Researcher: The target is an ATPase, or possibly one domain of it: MDSVSPFDQVQLFAEYAELRQRAAALDEQVPACLQRISDKLPRISGESELADHYRSLLVGARSKALVSIENYHEAIPYLQTAESLIVQLNGHPDGQTEARGELLDRLDELIDAAVGMIDLAEQCFDDAQATDPDAVPPSILDDSLHPDV

The starting design is a 67-residue minibinder: SIRKLIEEIGEDEFYDIYEEFLAERRAAAGDDDDAAAAAASGADEVQESFDFAEYFIEKVRERQNSQ

Computed backbone of the complex, before any changes:
């Protein structure tokens, strides 16, 4: 691998920051999406074509939301290690050039992996959102019409 | 994503935006020696990374909208 330029450090630090923000946004949204789907799905009743259709849609959406969560959760330890490397790099900006290159190579590897995980998590979240649980017709819902309990 | 934006504008433009970011930060902190001392601690560099990422995306969008 060729020597790392000063621009690579600035780029990697900015990419890390963006990924942290994207992961935080997913964590704020995807669990709530999953909960809405999971609450609605068991309330679909009967064996009509309409009930089967919406059951299938919600099962697929639930699967996508779960895959989204798995992926951005898997990215978290990568981003935590990346932060540690950033702190090491900033603590000794004029340190050994070879040692800094090794840290930057490691940071690049962690960021590459995290980008892939976050990209997939975002795509799966978009896929899950294609199905709106509140669009399920009341005519196929079992007991949700009596929320007085 | 930042990676894609850098591919679109090139490394030279990326660095120009970074230098502009640093210049604006230094101007804002010019009379405050405590801010300069805090920057030397290294802890602020993680926050600088967040600040720059936001600045960069906004700057690229402004340039794209003006074209």
């Amino acid at each position: 691998m060729d020597s790392v330029s000063p621009f690579d450090q600035v780029q990697l630090f900015a990419e890390y920051a963006e990924l942290r923000q994207r992961a935080a946004a997913l964590d704020e949204q995807v669990p709530a999406c999953l909960q809405r789907i999971s609450d609605k799905l068991p309330r679909i009743s009967g064996e009509s074509e309409l009930a089967d259709h919406y059951r299938s849609l919600l099962v697929g959406a639930r699967s996508k939301a779960l895959v989204s969560i798995e992926n951005y959760h898997e990215a978290i330890p990568y981003l935590q290690t990346a932060e540690s490397l950033i702190v090491q790099l900033n603590g000794h900006p004029d340190g050994q050039t070879e040692a800094r290159g090794e840290l930057l190579d490691r940071l690049d590897e962690l960021i590459d992996a995290a980008v892939g995980m976050i990209d997939l998590a975002e795509q799966c979240f978009d896929d899950a959102q294609a199905t709106d649980p509140d669009a399920v017709p009341p005519s196929i819902l079992d007991d949700s019409l009596h929320p007085d309990v | 994503s930042i990676r894609k934006l850098i591919e679109e504008i090139g490394e030279d433009e990326f660095y120009d935006i970074y230098e502009e970011f640093l210049a604006e930060r230094r101007a804002a902190a010019g009379d405050d020696d405590d801010a300069a001392a805090a920057a030397a601690s290294g802890a602020d560099e993680v926050q600088e990374s967040f600040d720059f990422a936001e600045y960069f995306i906004e700057k690229v969008r402004e340039r794209q909208n003006s074209q």

Where do they meet?

Modeller: On a mostly helical target surface. Binder helix 1 lies against target Q11, A14, E15 and E18, with binder R3 forming salt bridges to target E15 and D112. Helix 2 covers target F7 and V10, while helix 4 runs along the target's V10 to Q21 stretch and reaches its N90. All structures and binding effects here are predicted, not measured.

Researcher: What does the binder substitution A53V do in helix 4?

Modeller: Predicted stability stays about the same. Alanine touches target A14, and the larger valine also reaches A17 and E18, but binder F50 loses target Y16. The changes may offset each other. The parent sequence, meaning the best design so far, keeps alanine.

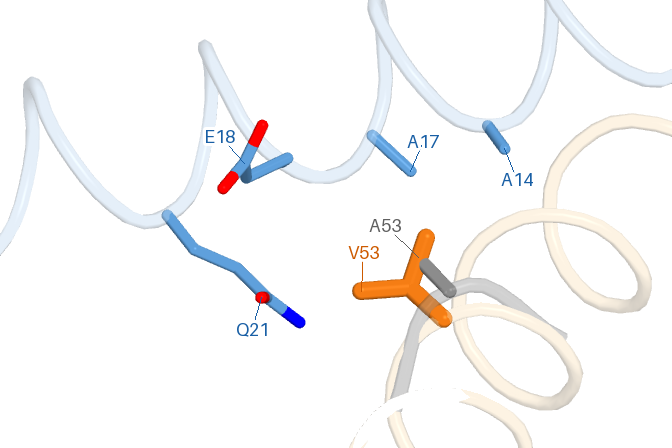
A53V near target A14, A17, E18 and Q21, with the old side chain gray, the new one orange and target residues blue. Each close-up shows one of several predicted models, with close polar atoms joined by dashes; the description keeps to bonds found in a majority of the models.

Researcher: And A53S?

Modeller: It has no clear predicted effect either, so alanine stays. Serine still meets target A14. Binder E54 gains a hydrogen bond to target Q21, while binder F50 again loses target Y16.

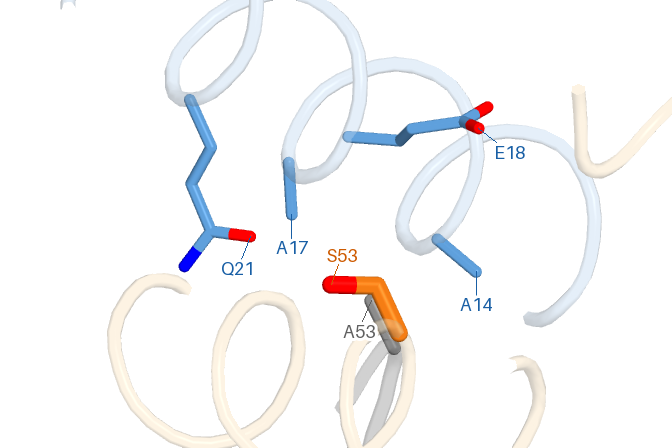
A53S beside target A14, A17, E18 and Q21.

Researcher: What about E48L, on the same helix?

Modeller: The modelled complex is about as stable as before, and glutamate is retained. Neither residue holds a lasting contact with the target, so the added hydrophobic surface probably has nothing to bury against.

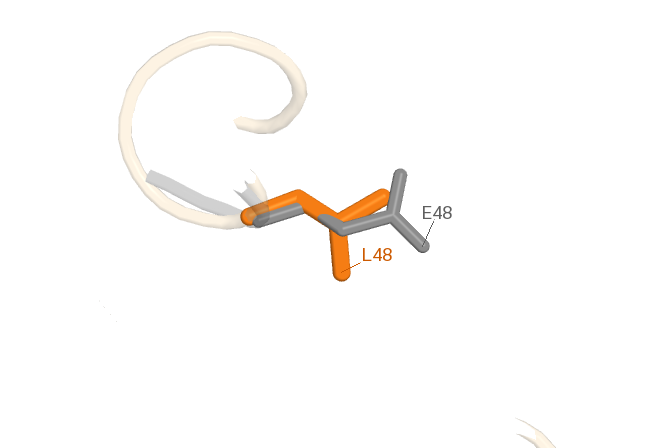
E48L, with no target residue close enough to draw.

Researcher: How does Y15M fare in helix 2?

Modeller: It is predicted to stabilize the complex and enters the parent sequence. Tyrosine touches only target F7, whereas methionine fits against P6, F7 and V10. Binder I6, E11 and F14 also gain contact with target F7. A flexible, nonpolar chain may follow this hydrophobic patch better than a rigid ring, letting its neighbours close in.

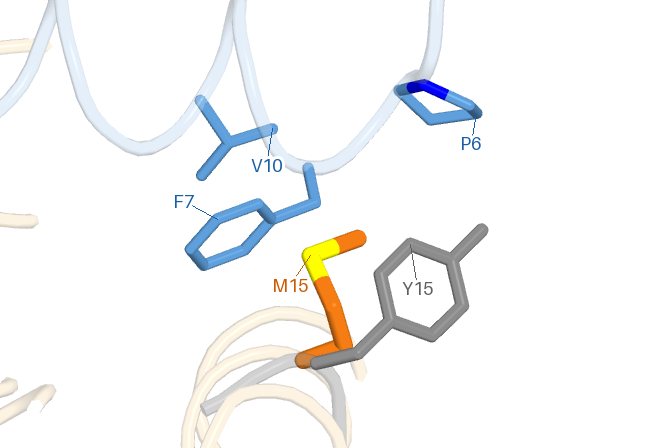
Y15M with target P6, F7 and V10.

Researcher: And E45A, in helix 4?

Modeller: The prediction is a more stable complex, so alanine is carried forward. Glutamate lies against target F13 and N90, and alanine keeps only N90. Contacts alone don't explain the gain. Alanine may avoid the cost of partly burying a charge, and it favors a helix.

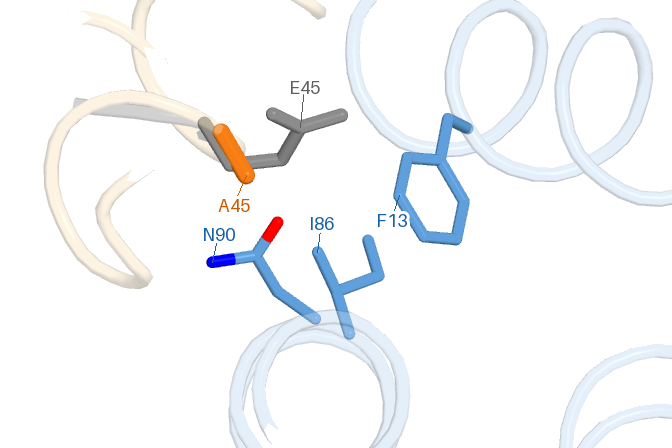
E45A near target F13, I86 and N90.

Researcher: What happens with M15I?

Modeller: Isoleucine is predicted to destabilize the complex, so methionine stays. It keeps target F7 but gives up P6 and V10. Binder I6 and E11 lose target F7, although binder Y18 gains it. The shorter, branched side chain apparently cannot span the patch.

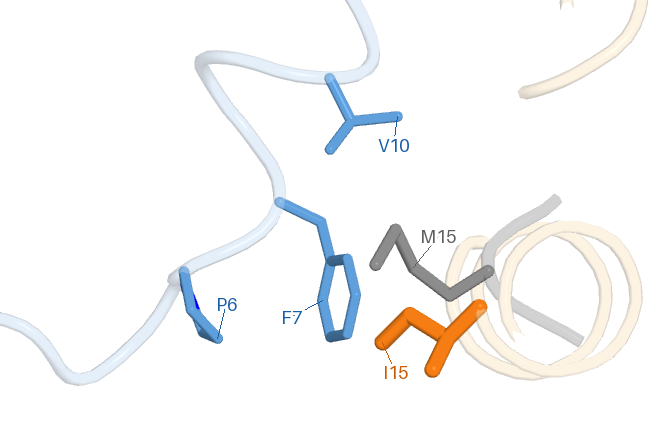
M15I with target P6, F7 and V10.

Researcher: What about I2P, at the start of helix 1?

Modeller: A large destabilization is predicted, and proline is rejected. Isoleucine touches target A14 and E18 and makes a backbone hydrogen bond to E18. Proline keeps that packing and adds target E15, but the bond disappears. Proline has no backbone NH to donate, which probably explains the loss.

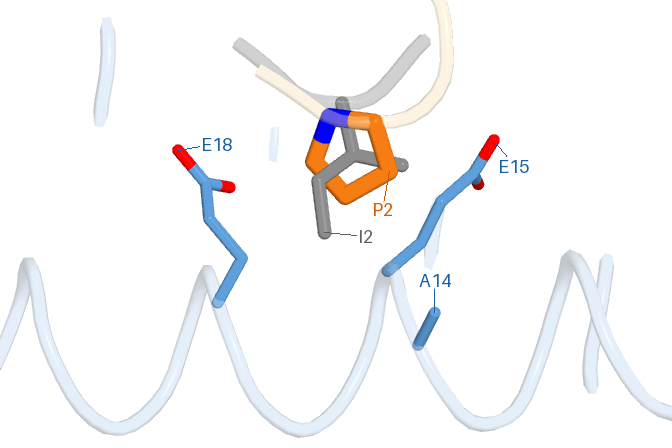
I2P beside target A14, E15 and E18.

Researcher: And F50Y, in helix 4?

Modeller: It is computed to be roughly neutral, leaving phenylalanine in place. Both rings rest against target Y16, A17, R20 and Q21, and the added hydroxyl finds no new partner there.

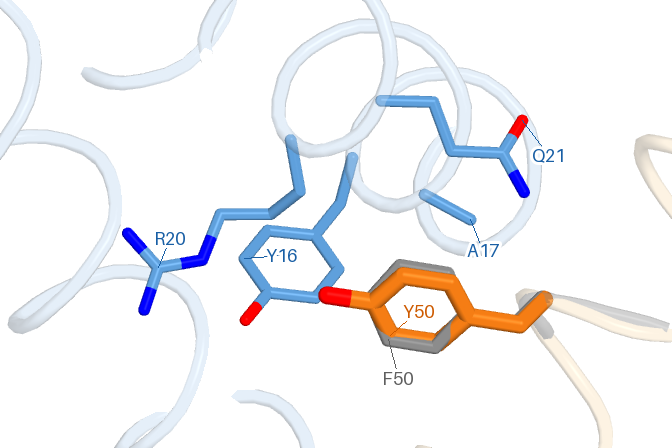
F50Y with target Y16, A17, R20 and Q21.

Researcher: What does a trial combining I2L, E11K, F14A and F50L give?

Modeller: The set is predicted to destabilize the complex greatly and is discarded. In the parent sequence, these positions cover target F7, V10 and Q11 and much of the stretch from A14 to Q21. The variant cannot be placed reliably, so its contacts are unknown. Removing two aromatic rings plausibly costs much packing, but no substitution can be singled out.

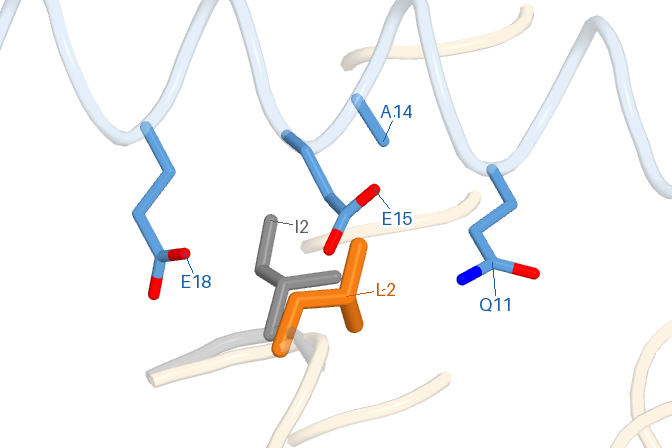
I2L near target Q11, A14, E15 and E18.

Researcher: How about S41L, in the loop before helix 4?

Modeller: Little changes in predicted stability, so serine remains. Serine only grazes target N90, while leucine forms a backbone hydrogen bond to it. That bond doesn't use leucine's side chain and brings no evident benefit.

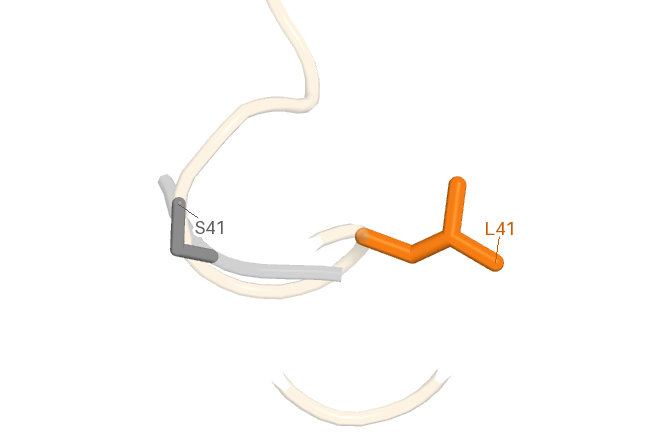
S41L, with the old binder laid onto the new pose and no target residue close enough to draw.

Researcher: And M15Y, A28R, V46I and F50M together?

Modeller: They are expected to destabilize the complex, and the parent sequence stands. Tyrosine hydrogen-bonds to the backbone of target P6 and F7 but loses methionine's packing against P6 and V10, and binder I6 loses target F7. Binder M50 keeps target A17 and R20 but drops Y16 and Q21. Binder I46 extends valine's contact with target E83 to Y16 and I86, while position 28 stays off the interface. The losses may outweigh the gains, though the effects can't be separated.

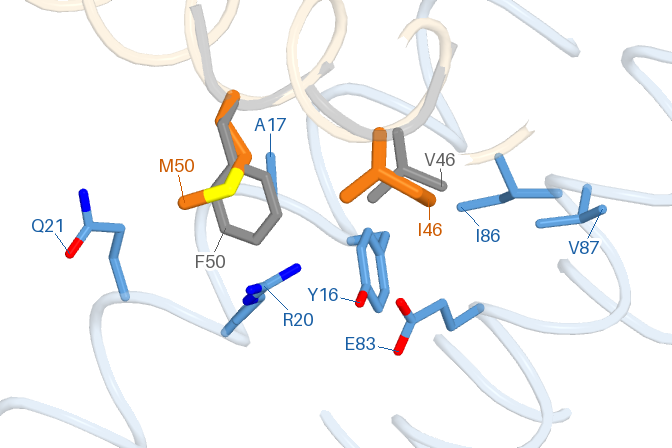
V46I and F50M among target Y16, A17, R20, Q21, E83, I86 and V87.

Researcher: What does S41A do?

Modeller: It comes out level in predicted stability and isn't adopted. Like leucine, alanine turns a glancing contact with target N90 into a backbone hydrogen bond. Side-chain size seems to matter little at this loop position.

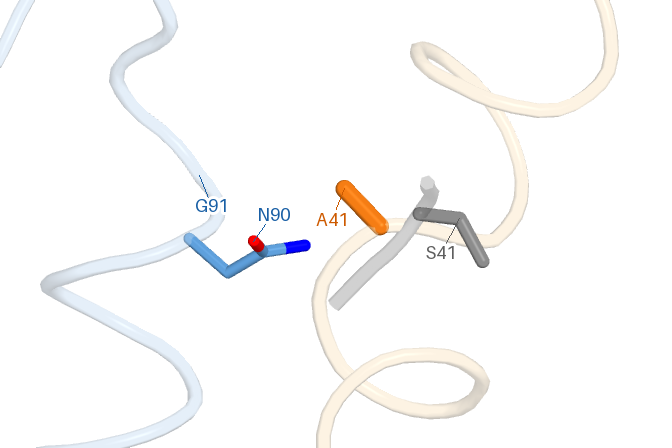
S41A beside target N90 and G91.

Researcher: What of I2V, D44G, V46I and E54N?

Modeller: This trial is predicted to stabilize the complex, and all four join the parent sequence. In helix 4, valine at 46 touches only target E83, while the longer isoleucine adds Y16, I86 and V87. Binder N54 hydrogen-bonds to target Q21, where glutamate has no steady partner. Binder V2 trades target A14 for E15 and keeps its packing and backbone bond with E18. Position 44 makes no lasting contact either way. The added packing and hydrogen bond are plausible contributors, but neither is isolated.

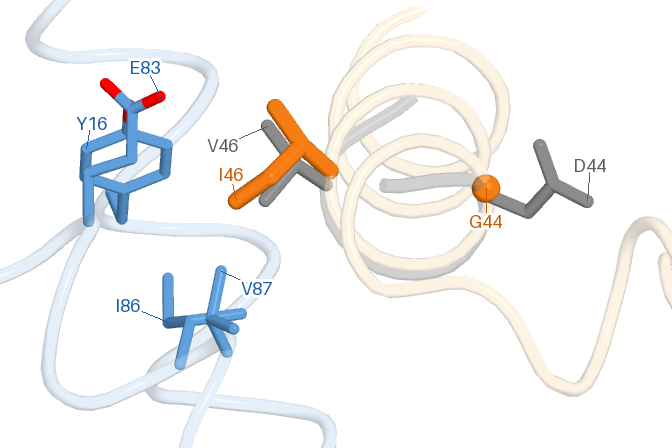
V46I and D44G with target Y16, E83, I86 and V87.

Researcher: And M15Y, A28E, N54E and R61E?

Modeller: Strong destabilization is predicted, so none is kept. Tyrosine again holds only target F7, binder I6 loses that same residue, and glutamate at 54 forfeits the bond to target Q21. Positions 28 and 61 have no steady contacts before or after, though extra negative charge may be unfavorable near this acidic target. The cost could be shared.

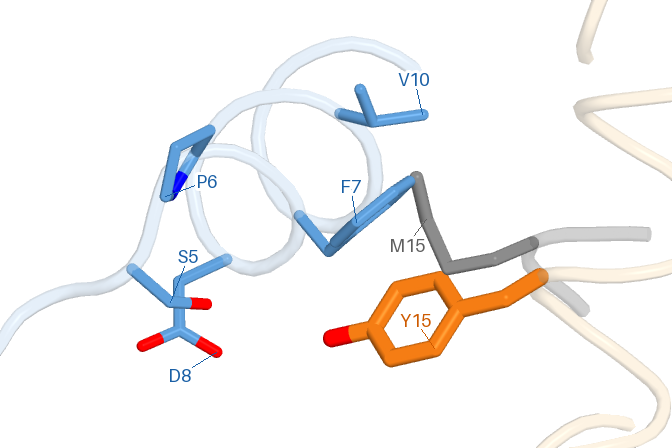
M15Y near target S5, P6, F7, D8 and V10.

Researcher: How does S49R fare in helix 4?

Modeller: Arginine is predicted to destabilize the complex sharply, and serine stays. Both touch target F13. Arginine adds a hydrogen bond to target N90, and binder V2 gains target A14. However, target N90 loses its bonds to the backbone of binder A40 and S41 and its packing with binder A45. The long side chain appears to win one bond by disrupting a better arrangement.

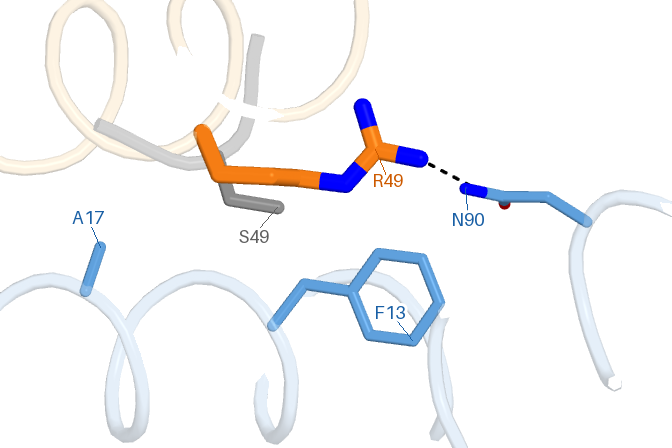
S49R with target F13, A17 and N90.

Researcher: What about R3Q, F14N, S41Q and G42L?

Modeller: The computed complex is far less stable, and the set is dropped. No trustworthy placement emerges, so only the old contacts offer clues. Glutamine at 3 cannot form arginine's salt bridges to target E15 and D112, and polar asparagine replaces a ring covering target F7, V10 and Q11. Binder S41 and G42 lie near target N90, where leucine at 42 might be crowded. Individual effects remain unresolved.

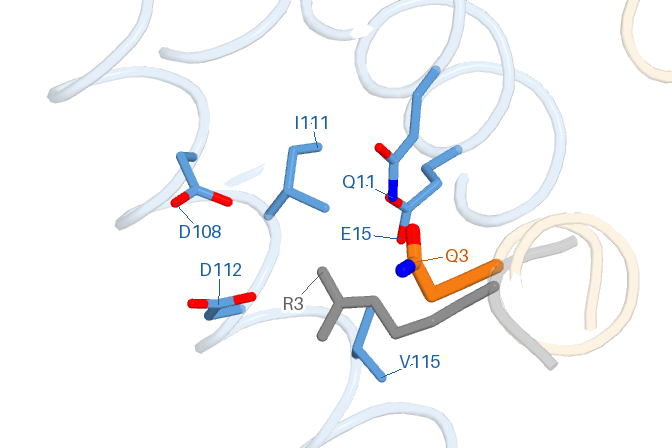
R3Q, with the variant laid onto the earlier design's pose, near target Q11, E15, D108, I111, D112 and V115.

Researcher: And F14L, M15V, Y18A and N54G?

Modeller: Together they are predicted to destabilize the complex severely, leaving the parent sequence unchanged. The variant's position on the target is uncertain. The first three shrink side chains that collectively cover target P6, F7, V10 and Q11, and glycine removes the side chain bonded to target Q21. Thinning that hydrophobic cover is a likely cause, though unproven.

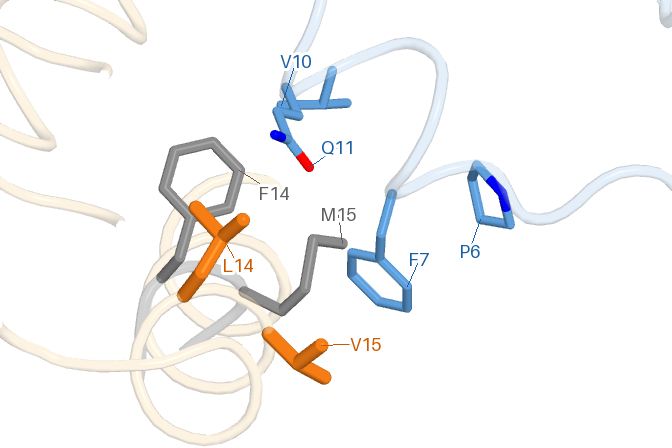
F14L and M15V with target P6, F7, V10 and Q11.

Researcher: What does A29S do in helix 2?

Modeller: It makes no appreciable predicted difference, and alanine is kept. Neither residue steadily touches the target, which probably explains the indifference.

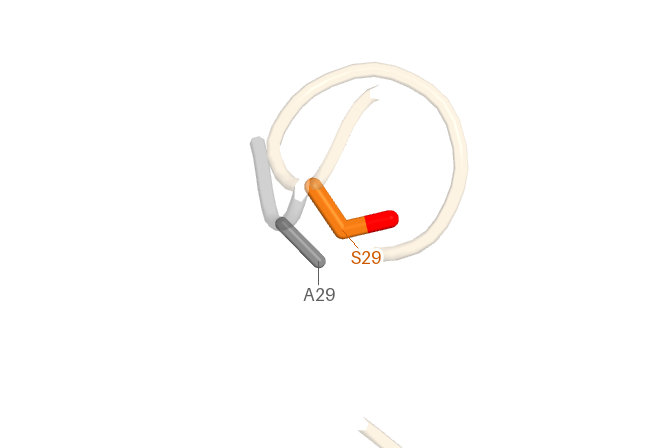
A29S, with no target residue near enough to show.

Researcher: And E11W, on the same helix?

Modeller: Tryptophan destabilizes the modelled complex and is not taken up. It keeps glutamate's contact with target F7 and adds Q11, while binder V2 gains target A14. But binder I6 and F14 lose target F7, and binder M15 loses target P6. The bulky ring seems to disturb its neighbours' fit.

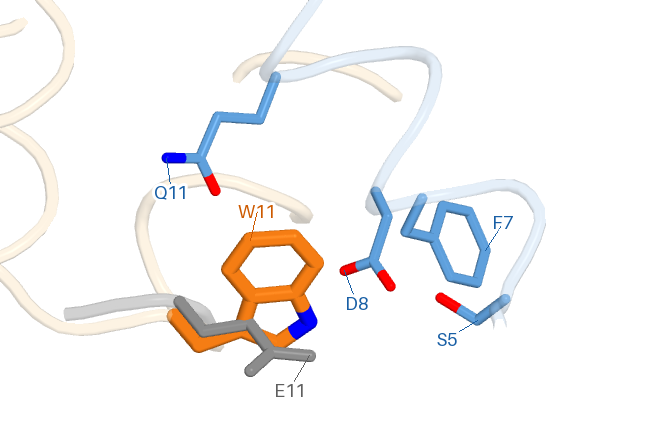
E11W near target S5, F7, D8 and Q11.

Researcher: Which design is best overall?

Modeller: The one carrying I2V, Y15M, D44G, E45A, V46I and E54N. Its complex is predicted to be far more stable than the starting one, with a confidently modelled interface: SVRKLIEEIGEDEFMDIYEEFLAERRAAAGDDDDAAAAAASGAGAIQESFDFANYFIEKVRERQNSQ

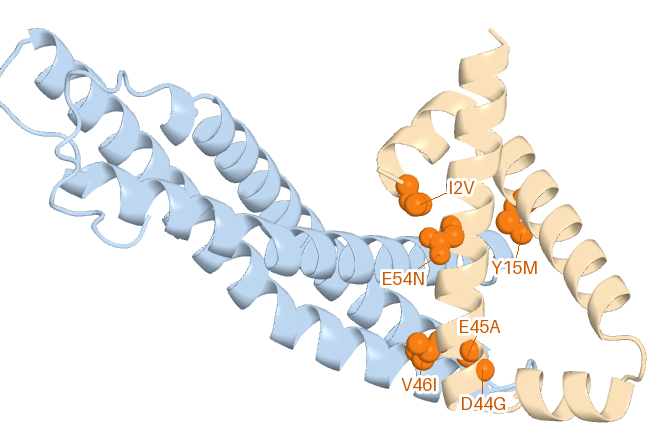
The whole final complex, target pale blue and binder pale orange, with side chains that differ from the start as orange spheres.

Researcher: What does this target want from a binder?

Modeller: The predictions favor close hydrophobic cover of target P6, F7 and V10, from flexible methionine at binder position 15 flanked by aromatic F14 and Y18. In helix 1, they favor a residue at 2 whose backbone can bond to target E18, and the best design retains R3 against target E15 and D112.

In helix 4, the favored pattern is alanine at 45, isoleucine at 46, small residues at 49 and 53, rings at 50 and 52, and asparagine at 54 facing target Q21. Support for the choices at 3, 14, 18, 46 and 54, and for needing a ring at 50, comes from combined substitutions, and 52 is untested.

The predictions argue against proline at 2, tryptophan at 11, tyrosine or isoleucine at 15, arginine at 49, and shrinking several interface side chains at once. A new contact seems worthwhile only when the surrounding packing and hydrogen bonds survive it.